The target is a DUF309 domain-containing protein from Cyanobacteriota, or possibly one domain of it.

Target sequence: MDENIGLDLGIEQFNRQDFYACHDTLEAVWLEANPMEKNFYQGILQIAVAHYHLSNHNWRGAVTLLGEGIRRLRNFRPHHRGVDIENLFQTSALLLQDLQAIAPEKLPQWLDQASKEQLAPQIKVESK

The binder is an antibody Fv, numbered sequentially along each chain.

Starting sequences: VH: QVQLVQSGAEVKKPGSSVKVSCKASGGIFDLYYFSWVRQAPGQGLEWMGSINLILGITNYAQKFQGRVTITADESTSTAYMELSSLRSEDTAVYYCARGLNYSFKHWGQGTLVTVSS VL: DIQMTQSPSSVSASVGDRVTITCRASQGIGLKVNWYQQKPGKAPKLLIYAASTLDSGVPSRFSGSGSGTDFTLTISSLQPEDFATYYCQQSYNGVTFGQGTKVEIK

The two are predicted to dock like this:
């Protein structure tokens, strides 16, 4: 799959909360990416998988992958390949902080409250 | 492209052990659960256990607790299942399966283990 | 262990028929049900996860529904290649498979 087409599709999938599909698309891009780009694709797809685990009430999986994904994106800030990495980094870090502040058994209630506030995660494409 | 390739068929005597390998190609090995599911001749599917590579944690079905050991080797991208104290009712096809959780999107070809005297 | 009870255990149907397979969990499991197709001599194939989400490449004649304890797999217009055994599987606490439903084409 063309790298730019795969990135665009992965972002679209993420933004409609199709996190499993986002993972599959970006992993395919990651597999063929040059070594300097691998952490960019892996960082994004790990945040997608974290949200997949979150939707399945897996607190530990979500927290672990969110932290790893955030770390991999650090050096691609503020923007990379037209993606607003600063925003993704900051919103993911705030989510991680919020998750670490709750008891894991309270995760379903916390997610229900977040859904009522319509706080779905988004990846923004930067226009210059 | 994802492939799970398992080790070949085995014939074992009662009381012995078997260790089946599952080599994964394609994908980021540490993002997955690797699970072992067996199927006796003419029977349904039976989950034995899984290794959660995200957290490095194993989870075993109660029936197999104490007899099964599931491990993984990241350097070779290979998951393993070892079943001890074999008996004739352990004759089955043993599958490895991989997914982001317990939704098993990819399966190995299966390994027939025959336990007989 | 969470028990998964499928019905019917088998069904004979003609090409073009609608086939419905049900699965009941012994406790509430939310949407944490997967459905698999298995043909003789082959590994299972994932059809549906999270009760209703179709896996990529699965024909649209397959659909899943339900939540809590009662789940349904539907084949809207049975095709000759749909002759297989179908399993439900819970993913709420460990893994349990239903006993399977064999679909035979008349």
């Amino acid at each position: 799959m063309d790298e730019n087409i795969g990135l665009d599709l992965g972002i679209e999938q993420f933004n409609r909360q199709d996190f499993y599909a986002c993972h599959d698309t970006l992993e395919a891009v990651w597999l063929e990416a040059n070594p300097m780009e691998k952490n960019f694709y892996q960082g994004i797809l790990q945040i997608a998988v974290a949200h997949y685990h979150l939707s399945n009430h897996n607190w530990r999986g979500a927290v672990t992958l969110l932290g790893e994904g955030i770390r991999r994106l650090r050096n691609f800030r503020p923007h990379h390949r037209g993606v607003d990495i600063e925003n993704l980094f900051q919103t993911s870090a705030l989510l991680l902080q919020d998750l670490q502040a709750i008891a894991p058994e309270k995760l379903p209630q916390w997610l229900d409250q977040a859904s009522k506030e319509q706080l779905a995660p988004q990846i923004k494409v930067e226009s210059k | 492209q994802v492939q799970l390739v398992q080790s070949g068929a085995e014939v074992k005597k009662p009381g012995s052990s078997v260790k089946v390998s599952c080599k994964a190609s394609g994908g980021i090995f540490d993002l997955y659960y690797f699970s072992w599911v067996r199927q006796a001749p003419g029977q349904g599917l039976e989950w034995m256990g899984s290794i959660n590579l995200i957290l490095g944690i194993t989870n075993y079905a109660q029936k197999f607790q104490g007899r099964v050991t599931i491990t993984a080797d990241e350097s070779t991208s290979t998951a393993y299942m070892e079943l001890s104290s074999l008996r004739s009712e352990d004759t089955a096809v043993y599958y490895c399966a991989r997914g982001l959780n317990y939704s098993f999107k990819h399966w190995g070809q299966g390994t027939l283990v025959t336990v007989s005297s | 262990d969470i028990q998964m009870t499928q019905s019917p255990s088998s069904v004979s149907a003609s090409v073009g028929d609608r086939v419905t397979i049900t699965c009941r969990a012994s406790q509430g499991i939310g949407l944490k049900v997967n459905w698999y197709q298995q043909k003789p001599g082959k590994a299972p194939k994932l059809l549906i996860y999270a009760a209703s989400t179709l896996d990529s490449g699965v024909p649209s004649r397959f659909s899943g529904s339900g939540s809590g304890t009662d789940f349904t797999l539907t084949i809207s217009s049975l095709q000759p290649e749909d002759f297989a055994t179908y399993y439900c599987q819970q993913s709420y606490n460990g893994v349990t498979f239903g006993q399977g439903t064999k679909v035979e084409i008349k």

The site is mostly helical. It combines aromatic and aliphatic target residues (Y20, W30, L45, V49, Y52, L65) with histidines (H23, H53) and charged groups (D24, E27, R60, E68). All structures and effects described here come from computation, and none is measured. Each design is compared with the reference, the best design up to that point, initially the starting Fv.

The first design carries heavy-chain G27K and K105Y, and its predicted binding is far weaker than that of the reference. Heavy-chain G27 only grazes target E27 and W30, whereas K105 lies against target Y20 and forms a salt bridge with D24. Tyrosine cannot supply that charge, which may contribute, but the variant has no reliable pose to inspect.

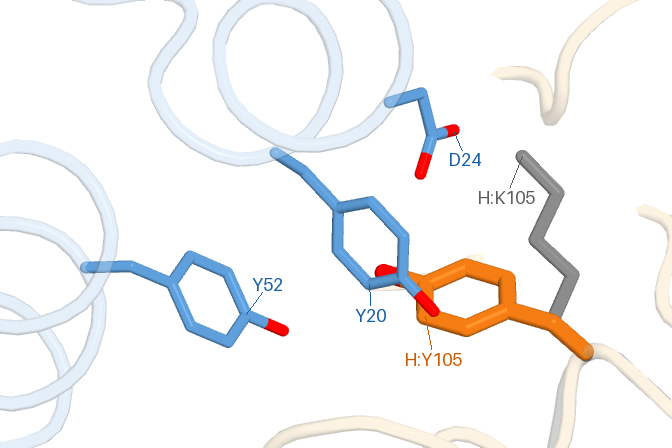
Heavy-chain K105Y, laid onto the earlier pose near target Y20, D24 and Y52, with the old side chain gray, the new one orange and target residues blue. These views use one predicted model apiece and draw its polar contacts as dashes; the description keeps to bonds found in a majority of the models.

Engineered into the reference, heavy-chain I57T and L100F greatly loosen predicted binding. Heavy-chain I57 is peripheral, but L100, in CDR-H3, nestles among target Y20, H23, V49 and Y52. A rigid phenyl ring may fit this pocket poorly, although no dependable pose emerges to confirm it.

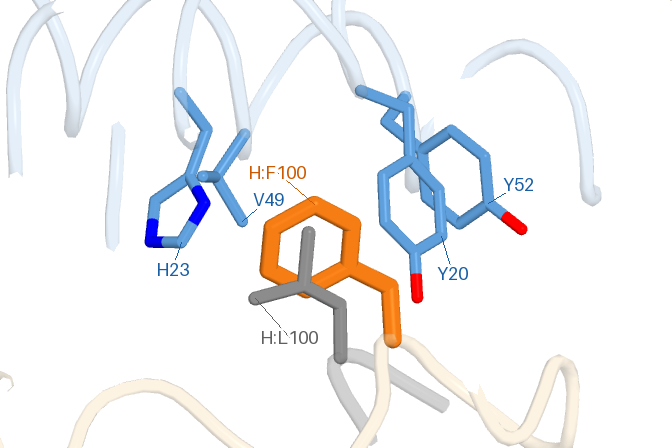
Heavy-chain L100F with target Y20, H23, V49 and Y52.

The form with heavy-chain D30R and light-chain D55Q is predicted to perform better than the reference, and replaces it. Neither aspartate has a stable target contact, nor does the new glutamine. Heavy-chain R30 forms a salt bridge with target E68, despite the nearby positive charge of target R72. The pose also shifts, pairing heavy-chain R98 with target E27 and costing heavy-chain I28 its backbone hydrogen bond there. Better charge matching is a plausible explanation, though neither substitution is tested alone.

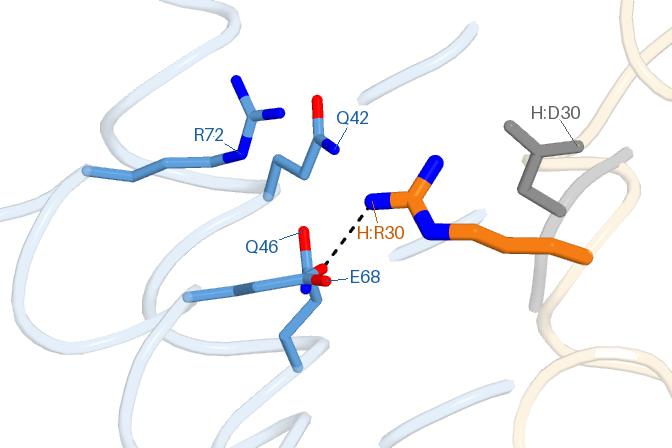
Heavy-chain D30R with target Q42, Q46, E68 and R72.

With heavy-chain G27R and Y32W in place, the binder is predicted to underperform the reference by a wide margin. The new arginine pairs with target E27, while heavy-chain R98 loses its salt bridge to that residue. Tryptophan still hydrogen-bonds to target E27 and reaches Y20, but lacks the tyrosine's hydrogen bond to H23. The new contacts apparently fail to compensate for those displaced.

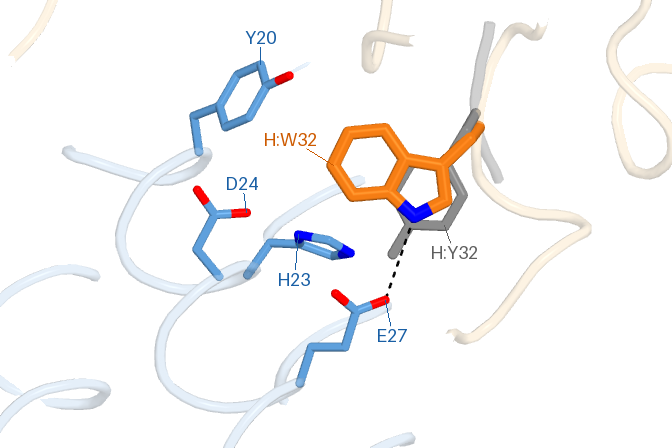
Heavy-chain Y32W with target Y20, H23, D24 and E27.

Heavy-chain L31K and S103G are introduced next, and the computed outcome is a steep decline. Lysine trades the leucine's nonpolar contact with target L65 for a salt bridge to E27 and hydrogen bonds to H23 and Q42. Meanwhile, heavy-chain Y32 loses its bond to target H23, and heavy-chain I28 leaves target W30. Heavy-chain position 103 skims target Y20 either way. Added polar contacts seem a poor exchange for the existing CDR-H1 packing.

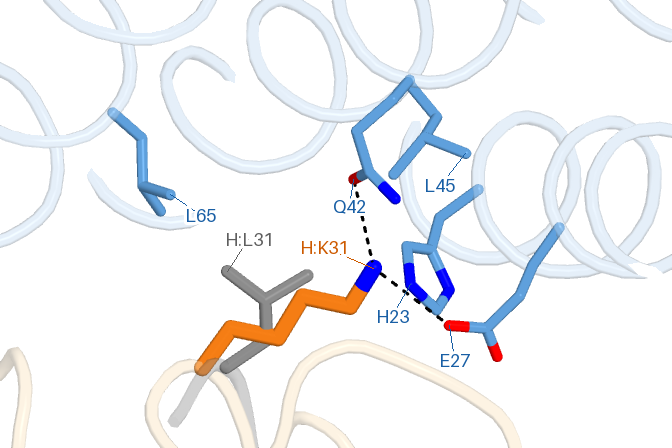
Heavy-chain L31K with target H23, E27, Q42, L45 and L65.

The heavy-chain Y32K and L100E substitutions severely compromise predicted affinity. They remove the ring that bonds to target H23 and E27 and put a carboxylate in place of the pocket-filling leucine. Burying charge is generally costly, but the pose is too uncertain to show which change matters more.

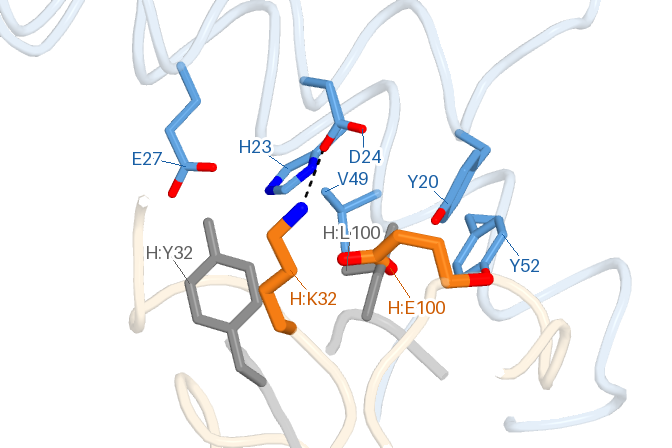
Heavy-chain L100E and Y32K with target Y20, H23, D24, E27, V49 and Y52.

For the heavy-chain G27P and I54F design, predicted binding is weaker than that of the reference. Proline rests against target E27, W30 and Q42, while heavy-chain I28 loses W30. Phenylalanine keeps the isoleucine's contacts with target T64 and L65 and adds G61. The contacts do not readily explain the decline; proline may constrain CDR-H1 unfavorably.

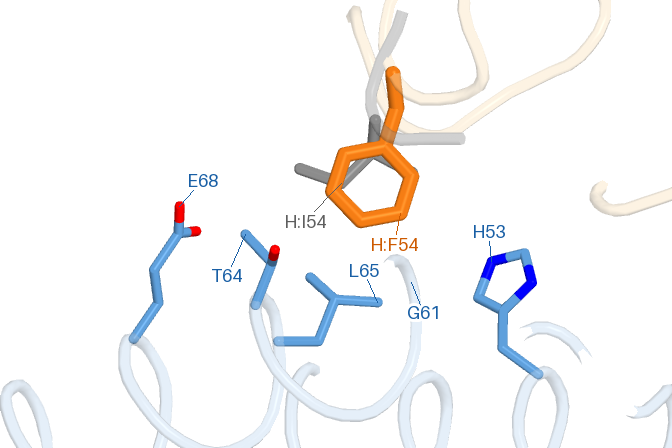
Heavy-chain I54F with target H53, G61, T64, L65 and E68.

Built into the reference, heavy-chain G26S and I54Y sharply loosen predicted binding, leaving the pose unresolved. Heavy-chain G26 only brushes target L31, whereas I54 covers target T64 and L65. Both aromatic replacements of I54 accompany declines, suggesting that a compact side chain suits this patch, but both also come with the loss of a CDR-H1 glycine.

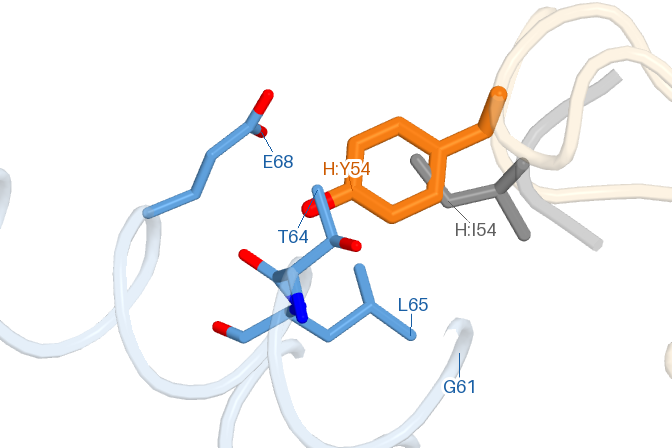
Heavy-chain I54Y with target G61, T64, L65 and E68.

The heavy-chain I28L and L55I form is predicted to perform on a par with the reference, which is retained. Leucine at 28 keeps target W30 and Q42, adding L45 and a backbone hydrogen bond to E27. At 55, the contact moves from target H53 to R60. Both swaps conserve size and hydrophobicity, which probably explains the tolerance.

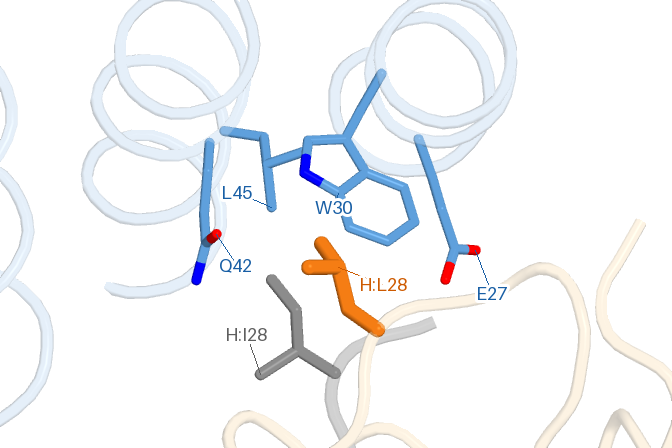
Heavy-chain I28L with target E27, W30, Q42 and L45.

With heavy-chain L100G and light-chain Y49L, the binder is predicted to fall far short of the reference, and no credible pose remains. Both original side chains contact target Y20. Glycine would leave the leucine's pocket empty, while the light-chain substitution removes an aromatic partner, so Y20 probably loses support from both chains.

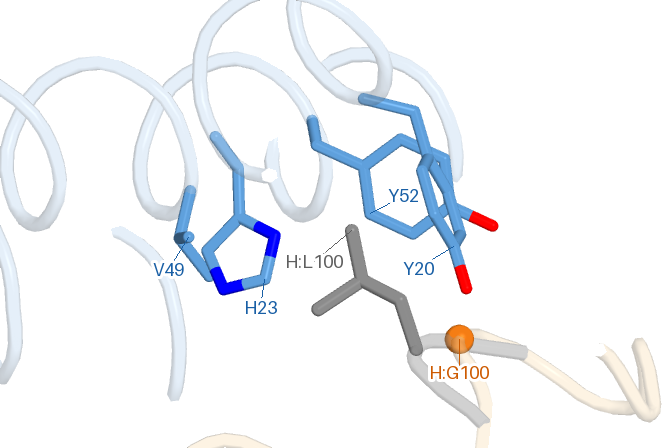
Heavy-chain L100G with target Y20, H23, V49 and Y52.

Heavy-chain R30W and L55Y are made together, and the computed outcome is a large decline. Tryptophan cannot maintain the salt bridge to target E68, and tyrosine adds bulk where leucine meets target H53. Either could be responsible, as the variant cannot be placed with confidence.

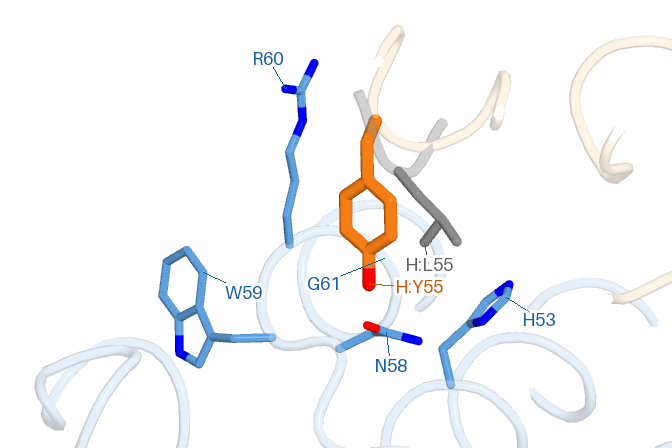
Heavy-chain L55Y, laid onto the earlier pose near target H53, N58, W59, R60 and G61.

The heavy-chain Y32R and L53W substitutions heavily compromise predicted affinity, again without a trustworthy pose. Arginine might seem suited to target E27, but it replaces a ring that packs against and bonds to target H23. Heavy-chain L53 hardly reaches target R60, so its contacts say little about the effect of tryptophan.

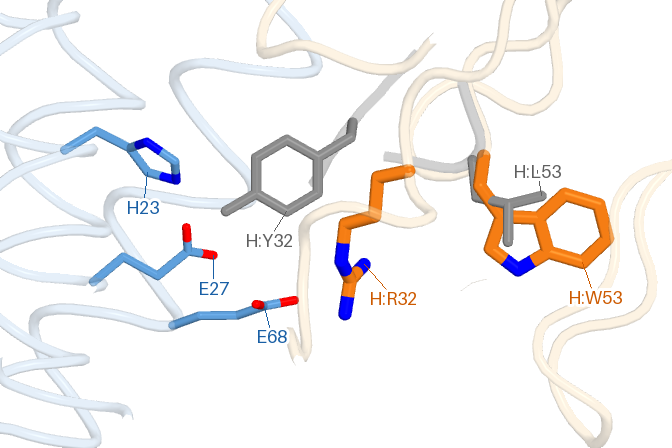
Heavy-chain Y32R and L53W with target H23, E27 and E68.

For the heavy-chain N101M and S103V design, predicted binding is stronger than that of the reference, and both substitutions are carried forward. Methionine gives up the asparagine's hydrogen bond to target Y52 but extends across Y52, H53 and N56. Valine packs against target Y20, which serine scarcely reaches. Broader nonpolar coverage by CDR-H3 likely outweighs the lost bond.

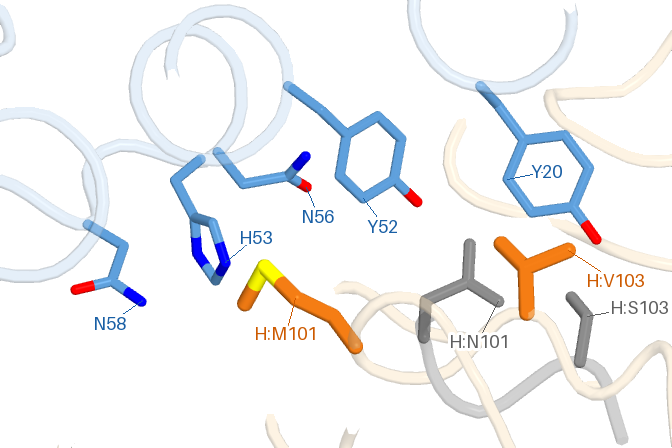
Heavy-chain N101M and S103V with target Y20, Y52, H53, N56 and N58.

Engineered into this reference, heavy-chain Y32H and I57E tighten predicted binding and are kept. Histidine gives up the tyrosine's contacts with target E27 but preserves both packing and hydrogen bonding with H23. Glutamate forms a salt bridge with target R60, where isoleucine has no lasting contact. Heavy-chain Y33 also gains contact with target H53. The new charge pair may drive the gain, but the two effects are not separated.

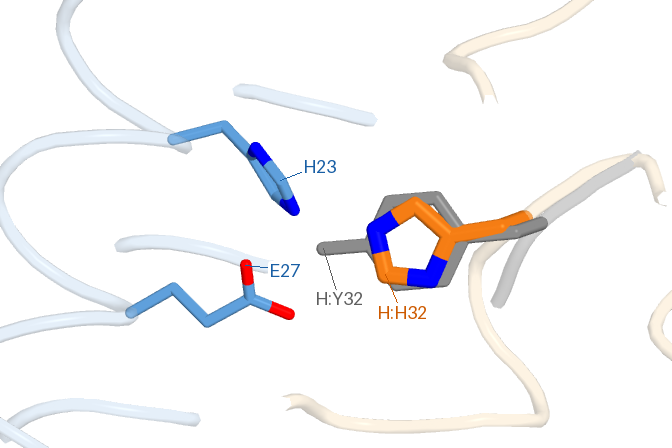
Heavy-chain Y32H with target H23 and E27.

This design is the best overall, with a confidently modelled interface and far better predicted binding than the start. It carries heavy-chain D30R, Y32H, I57E, N101M and S103V, plus light-chain D55Q.

Final sequences: VH: QVQLVQSGAEVKKPGSSVKVSCKASGGIFRLHYFSWVRQAPGQGLEWMGSINLILGETNYAQKFQGRVTITADESTSTAYMELSSLRSEDTAVYYCARGLMYVFKHWGQGTLVTVSS VL: DIQMTQSPSSVSASVGDRVTITCRASQGIGLKVNWYQQKPGKAPKLLIYAASTLQSGVPSRFSGSGSGTDFTLTISSLQPEDFATYYCQQSYNGVTFGQGTKVEIK

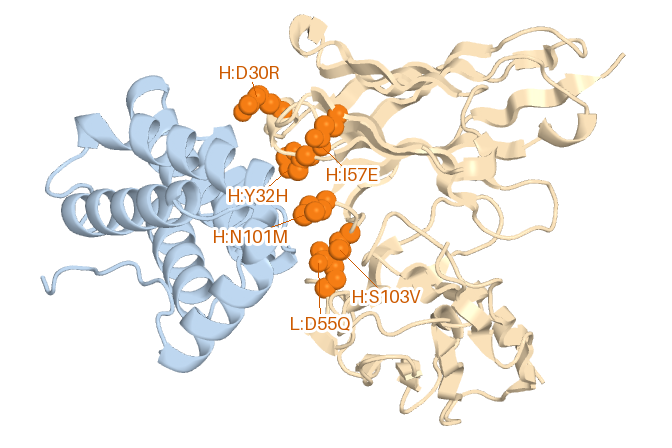
The final complex, with the target pale blue, the binder pale orange and side chains that differ from the start as orange spheres.

Because substitutions come in pairs, positional preferences remain inferences. The predictions favor a nonpolar CDR-H3 core, with heavy-chain L100 among target Y20, H23, V49 and Y52, flanked by heavy-chain M101 and V103, and with light-chain Y49 supporting target Y20. They favor aliphatic side chains at heavy-chain 28, 31, 54 and 55, and a modest hydrogen-bonding ring at heavy-chain 32 facing target H23. Around this core, they favor complementary charges: heavy-chain R30, E57, R98 and K105 opposite target E68, R60, E27 and D24, respectively. They disfavor replacing heavy-chain L100 or glycines 26 and 27, placing lysine or arginine at heavy-chain 31 or 32, and adding bulky aromatics at heavy-chain 32 or 53–55.